A tyrosine in a loop of the target draws contacts from both chains of our antibody, so keep your eye on it. The target is a DUF6429 domain-containing protein from Pseudomonadota, and the binder is an antibody Fv.

Here is the target: MKPGDTAQNRPKQENEGKMALDTDKIDDAALAILSLTLHYGDQIWKGVDWAITDRLHDKSLIENPRCKAKSLTLTPEGIERARAILEREFRMAE

And here is the starting design: VH: EVQLVQSGAEVKKPGESLKISCKGSGYSFTSHPIGWVRQMPGKGLEWMGVIAIIPSDARYSPSFQGQVTISADKSITTAYLQWSSLKASDTAMYYCARPDSRTGRELEYWGQGTLVTVSS VL: DIVMTQTPLSSPVTLGQPASISCRSSQSLLKSTGSTFLSWLQQRPGQPPRLLIYKVSNRLSGVPDRFSGSGAGTDFTLKISRVEAEDVGVYYCMQNSGDHPTFGGGTKVEIK

Predicted complex (target, then binder):
Amino acid sequence: MKPGDTAQNRPKQENEGKMALDTDKIDDAALAILSLTLHYGDQIWKGVDWAITDRLHDKSLIENPRCKAKSLTLTPEGIERARAILEREFRMAE
Amino acid sequence: EVQLVQSGAEVKKPGESLKISCKGSGYSFTSHPIGWVRQMPGKGLEWMGVIAIIPSDARYSPSFQGQVTISADKSITTAYLQWSSLKASDTAMYYCARPDSRTGRELEYWGQGTLVTVSS
Amino acid sequence: DIVMTQTPLSSPVTLGQPASISCRSSQSLLKSTGSTFLSWLQQRPGQPPRLLIYKVSNRLSGVPDRFSGSGAGTDFTLKISRVEAEDVGVYYCMQNSGDHPTFGGGTKVEIK
Repeated sequence: MKPGDTAQNRPKQENEGKMALDTDKIDDAALAILSLTLHYGDQIWKGVDWAITDRLHDKSLIENPRCKAKSLTLTPEGIERARAILEREFRMAE
Repeated sequence: EVQLVQSGAEVKKPGESLKISCKGSGYSFTSHPIGWVRQMPGKGLEWMGVIAIIPSDARYSPSFQGQVTISADKSITTAYLQWSSLKASDTAMYYCARPDSRTGRELEYWGQGTLVTVSS
Repeated sequence: DIVMTQTPLSSPVTLGQPASISCRSSQSLLKSTGSTFLSWLQQRPGQPPRLLIYKVSNRLSGVPDRFSGSGAGTDFTLKISRVEAEDVGVYYCMQNSGDHPTFGGGTKVEIK
């Protein structure tokens, strides 16, 4: 086992010149926004980068995004998570 | 209360254009798609298509693709159904409808209908 | 298109007696996610359609419990346990499991 246990994993600059982004927050925002297009029970419009939809699929929130259909299918978990995110983060203040 | 209020009845001649409206109120208009349903006199229901308000993109059942245009104007919370050249066979009642998309209740809310009569 | 076939076309029923409406789809409505998007609508004379039941068996709030939906796959049923005068109208099944919704042809329920 290497010094993966040590500061050796902190080389200067693996992200030099780039802003590091929290992809879990990005994916939540995308899921919530896309869920505003929810129709036909569990379908949403495609409209975001493949990296985002691939991660949503890896999280079991949508079905395979790489099919030819024009819509994405949310799983039941994806529908509920989208609803929870909208309520928690996007509800108008009182 | 969620309401969908449609424009009034229309009497038209073949070849004329027409745009009918469906105004949504009592909810965030951009948060739900709007669909359109045709019912010809004495007949059943037919799904025409649906529009997502953002990104303002419409999708049609195959038999209506290229026959009508579905659009929306979010600034006045209104969806539209439009013909460029009406035919007598377009005589029907037209409904707009909206799902409760987050609960799976498809077509929970309906407009009152717009009767379109196309005759010489 | 998924074809939805309703039987009977007309169902005259004695007041207080049951009615049963069948809806059959040309292909399974069961999605890979485990959901089945089959709805029942009621259209009273001169009125817009009204959603009664969604996802096979779920009644909307305010729909009397004499209405029940059941079924799976390609075969679905709406039952009215005791028909009342207010139940007169046309009933439609609708699927949302395919690429776009389609409706059954309708079943007219009337008091004989």

That tyrosine is target Y40, surrounded by heavy-chain W47 and V50 and light-chain N96, H100 and P101. Numbering runs sequentially along each chain. Every structure and outcome that follows is a computed prediction, untested by experiment.

## Heavy-chain A52Y

We begin with heavy-chain A52Y, which comes out behind in the prediction. The alanine, in CDR-H2, rests against target T37 and W45. The variant cannot be placed reliably, so we can only infer that a tyrosine ring needs more room than this spot offers.

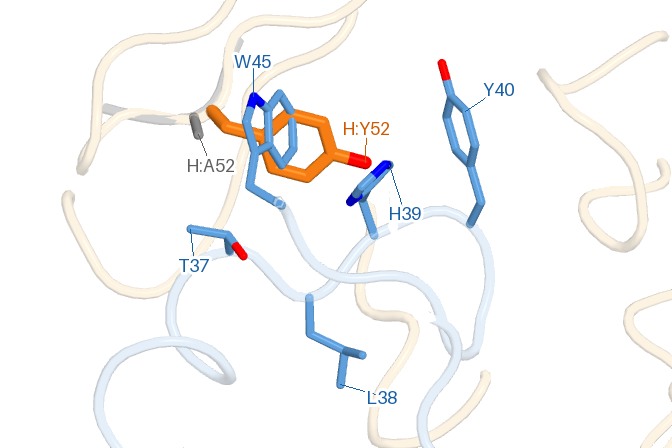
Heavy-chain A52Y is overlaid on the parent's pose, with the old side chain gray, the new one orange, and target residues including T37 and W45 blue. Throughout, dashed lines are the polar contacts of just the one model drawn; the text follows the consensus of the predictions, so the two can differ.

## Heavy-chain V50Y and light-chain N96D

Heavy-chain V50Y and light-chain N96D together underperform in silico. Both original residues touch target Y40, and the variant has no dependable binding geometry. Crowding the ring or putting a charge beside it could be responsible, but we cannot separate the two.

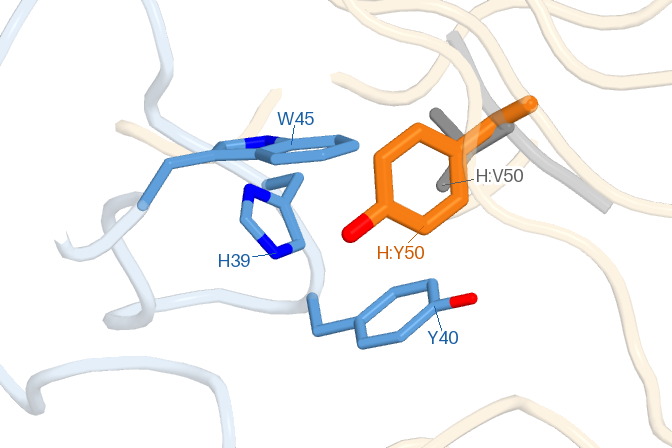
Heavy-chain V50Y is shown with target H39, Y40 and W45.

## Heavy-chain S101T

With heavy-chain S101T, predicted binding is weaker. This CDR-H3 serine lies against target L38. Threonine adds only a methyl group, which suggests a tight fit, though the modelled complex is too uncertain to show it.

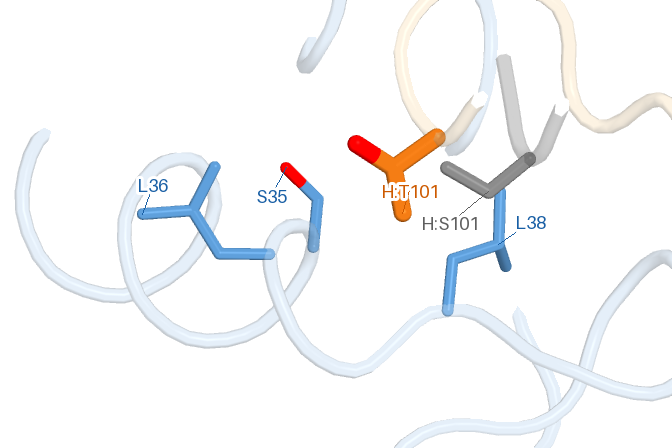
Heavy-chain S101T appears beside target S35, L36 and L38.

## Light-chain F37M

Light-chain F37M falls behind in the prediction. The CDR-L1 phenylalanine covers target G41 and D42. Glycine leaves its backbone accessible to a flat ring, and flexible methionine may be a poor substitute, although we have no trustworthy structure to check.

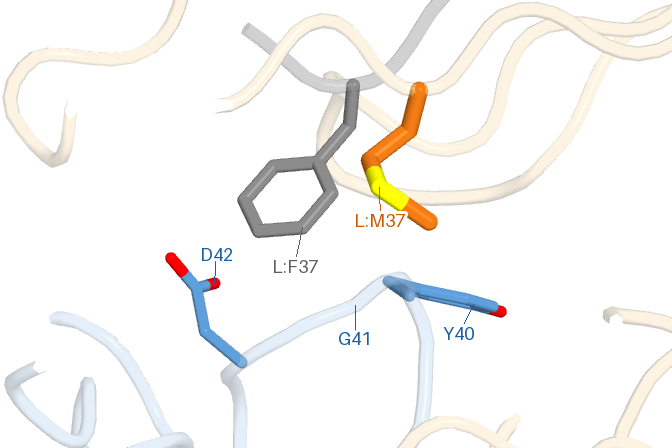
Light-chain F37M is drawn with target Y40, G41 and D42.

## Light-chain K31R

Light-chain K31R leaves predicted binding about the same. Arginine preserves the lysine's salt bridge to target D42 and trades packing there for a hydrogen bond to target T73. Light-chain T33 also gains a hydrogen bond to D42. The shared positive charge seems to be what counts, and we keep lysine.

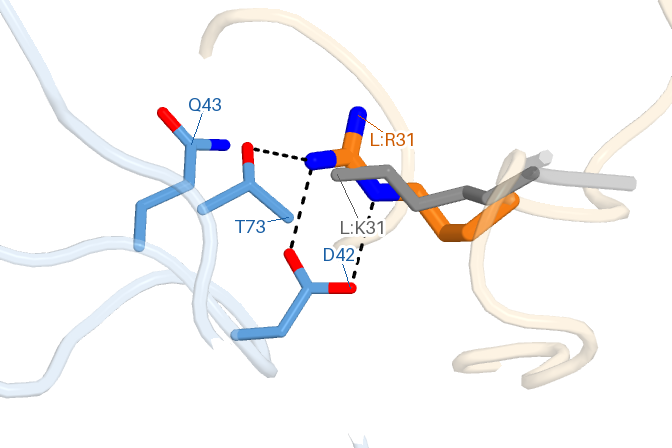
Target D42, Q43 and T73 accompany light-chain K31R.

## Heavy-chain S101W

Heavy-chain S101W underperforms the parent sequence in silico. Where serine met target L38, tryptophan yields no convincing arrangement. Since threonine also loses ground, this position probably needs a small residue.

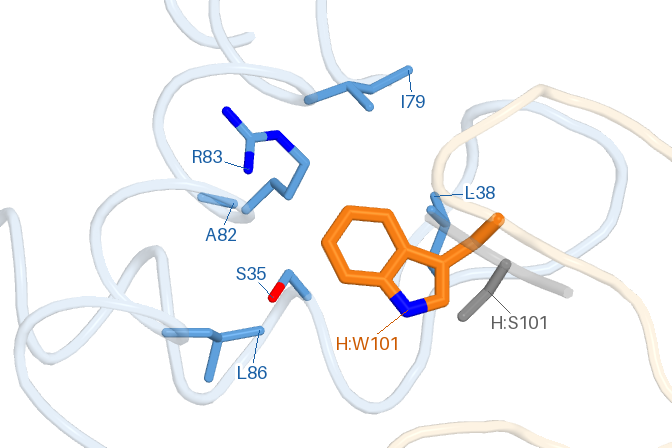
Heavy-chain S101W is shown with target residues including L38, I79, R83 and L86.

## Heavy-chain P55I

Predicted binding is stronger with heavy-chain P55I. The CDR-H2 proline only grazes target T37, whereas isoleucine settles against target W45, and neighbouring heavy-chain I54 now reaches target L36. A branched hydrocarbon suits the face of an indole ring, and removing proline may also let the loop adjust. This variant becomes the parent sequence.

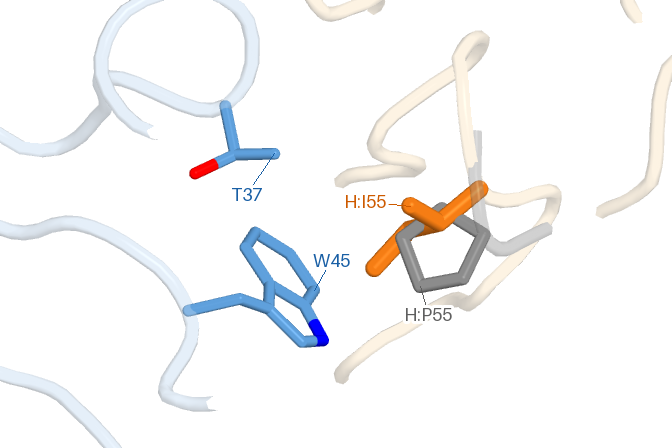
Heavy-chain P55I appears with target T37 and W45.

## Heavy-chain R102W

Heavy-chain R102W comes out behind in the prediction. The CDR-H3 arginine touches target L38 and L86, and tryptophan keeps both while adding S35, I79, A82 and R83. Heavy-chain S101 gains a hydrogen bond to the target Y40 backbone, but heavy-chain P33 loses target T37. Perhaps the large ring shifts the binder unfavorably. Notice that a broader footprint need not help.

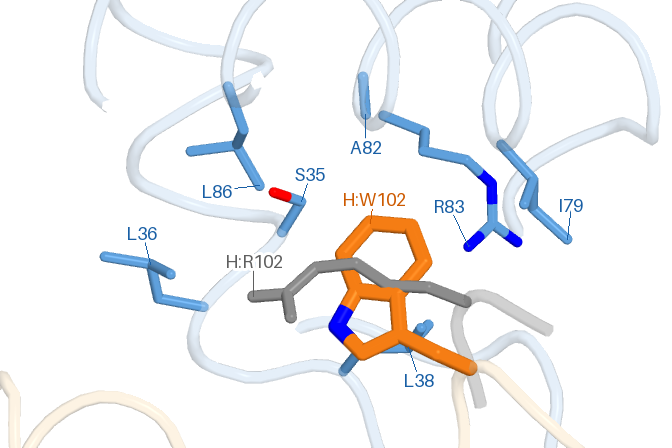
Heavy-chain R102W is drawn among target residues including S35, L38, I79, A82, R83 and L86.

## Light-chain H100V

Light-chain H100V runs level with the parent sequence in silico. The CDR-L3 histidine leans on target Y40, while valine hardly reaches it. That contact apparently contributes little, and histidine stays.

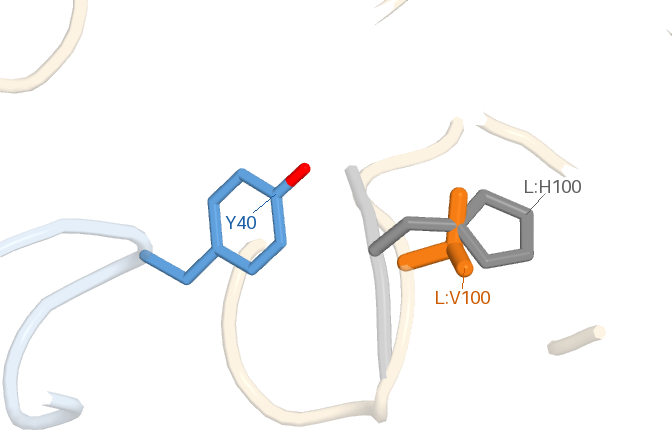
Light-chain H100V is shown beside target Y40.

## Heavy-chain P33V

Heavy-chain P33V comes out ahead in the prediction. In CDR-H1, proline contacts target T37 and L38; valine holds T37 and exchanges L38 for H39. Its compact, branched shape may fit better along the stretch leading into Y40. We carry this edit forward.

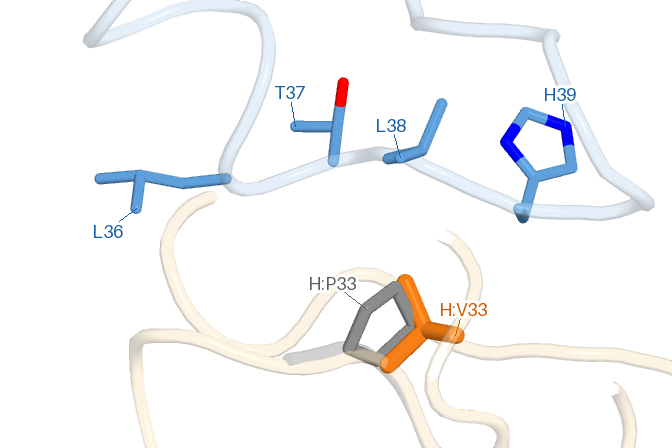
Heavy-chain P33V appears with target L36, T37, L38 and H39.

## Light-chain F37T

Light-chain F37T weakens predicted binding. Phenylalanine spans target G41 and D42, but threonine makes no lasting contact with the target. Taken with the methionine variant, this suggests that the ring's reach and flat shape both matter.

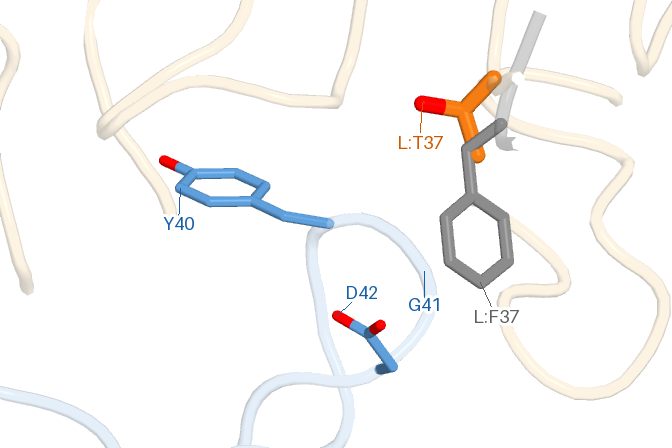
Target Y40, G41 and D42 are drawn with light-chain F37T.

## Heavy-chain R102L and light-chain N96L

The pairing of heavy-chain R102L and light-chain N96L outperforms the parent sequence in silico. The heavy-chain leucine gives up arginine's hydrogen bond to the target S35 backbone, keeps L38 and adds R83. The light-chain leucine stays against target Y40 without asparagine's hydrogen bond to its backbone. Packing is also lost between heavy-chain S101 and target G41, and between heavy-chain E106 and target Y40.

Nonpolar side chains may suit these patches because they are easier to remove from water. We cannot credit either edit alone, and both enter the parent sequence.

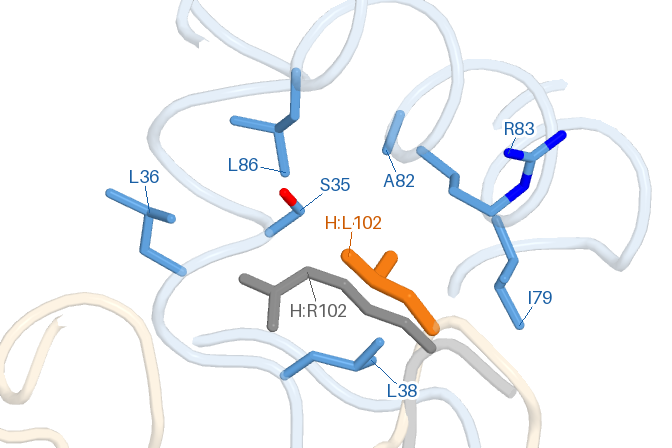
Heavy-chain R102L is shown with target residues including S35, L38 and R83.

## Light-chain K31Y

With light-chain K31Y, predicted binding is far weaker. Lysine lies along target D42 and forms a salt bridge with it, while tyrosine finds no stable partner. Recall that arginine is tolerated here, so losing the positive charge is the likely cause.

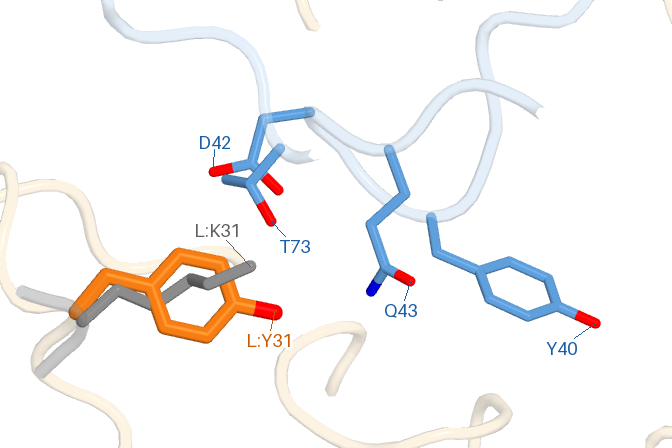
Light-chain K31Y appears with target Y40, D42, Q43 and T73.

## Light-chain T33S

Light-chain T33S makes little difference in the prediction. Threonine touches target E63 and hydrogen-bonds to it through its own backbone. Serine meets target P76 instead, and light-chain K31 loses its packing against target D42. The contacts do not explain why this evens out. We keep threonine.

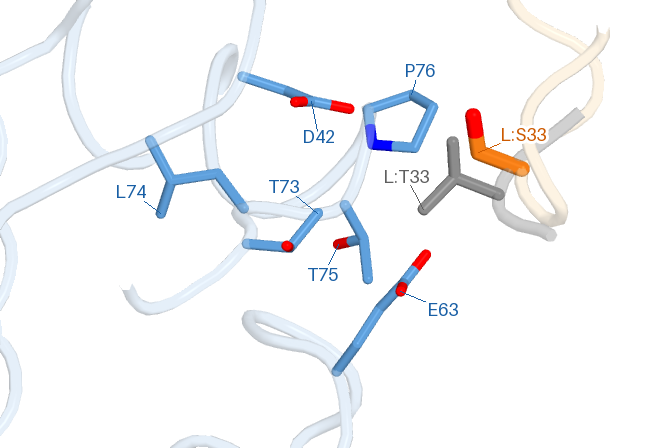
Light-chain T33S is drawn with target residues including D42, E63 and P76.

## Heavy-chain E106D and light-chain L96M

Heavy-chain E106D with light-chain L96M roughly ties the parent sequence in silico. The shorter aspartate retains glutamate's hydrogen bond to the target G41 backbone, though not its packing, and methionine takes over leucine's contact with target Y40. Both edits conserve the chemistry, which may explain the tie. Neither is carried forward.

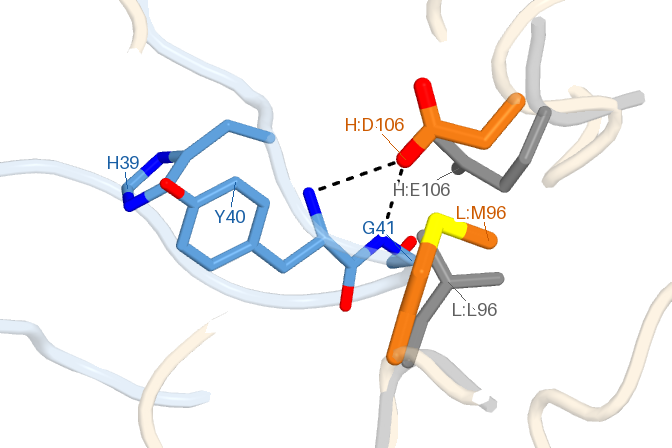
Heavy-chain E106D and light-chain L96M are shown with target H39, Y40 and G41.

## What the predictions favor

The best design of the series carries heavy-chain P33V/P55I/R102L and light-chain N96L. It comes out far ahead of the start in the prediction, with moderate confidence in its modelled interface.

Here is its sequence: VH: EVQLVQSGAEVKKPGESLKISCKGSGYSFTSHVIGWVRQMPGKGLEWMGVIAIIISDARYSPSFQGQVTISADKSITTAYLQWSSLKASDTAMYYCARPDSLTGRELEYWGQGTLVTVSS VL: DIVMTQTPLSSPVTLGQPASISCRSSQSLLKSTGSTFLSWLQQRPGQPPRLLIYKVSNRLSGVPDRFSGSGAGTDFTLKISRVEAEDVGVYYCMQLSGDHPTFGGGTKVEIK

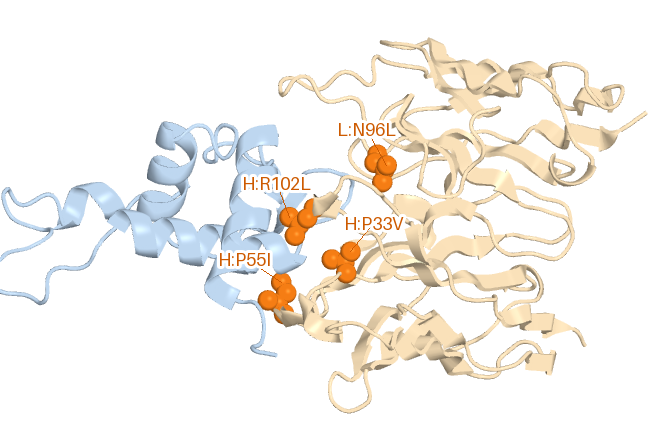
The whole final complex shows the target in pale blue and the binder in pale orange, with side chains that differ from the start as orange spheres.

So what does this target want? Around target Y40, the predictions favor a largely nonpolar enclosure of heavy-chain W47 and V50 and light-chain L96 and P101, with W47 supplying a hydrogen bond. Across target L36 to H39, W45 and R83, they favor modest aliphatic side chains: heavy-chain V33, I55 and L102, the last assessed only alongside light-chain L96.

Target G41 and D42 call for different chemistry. Here the favored designs have lysine or arginine at light-chain position 31, a phenyl ring at light-chain 37, and an acidic residue at heavy-chain 106 that hydrogen-bonds to the target backbone.

The predictions argue against enlarging heavy-chain A52 or S101, placing tryptophan at heavy-chain 102, or removing the ring of light-chain F37. Above all, they favor keeping a positive charge opposite target D42.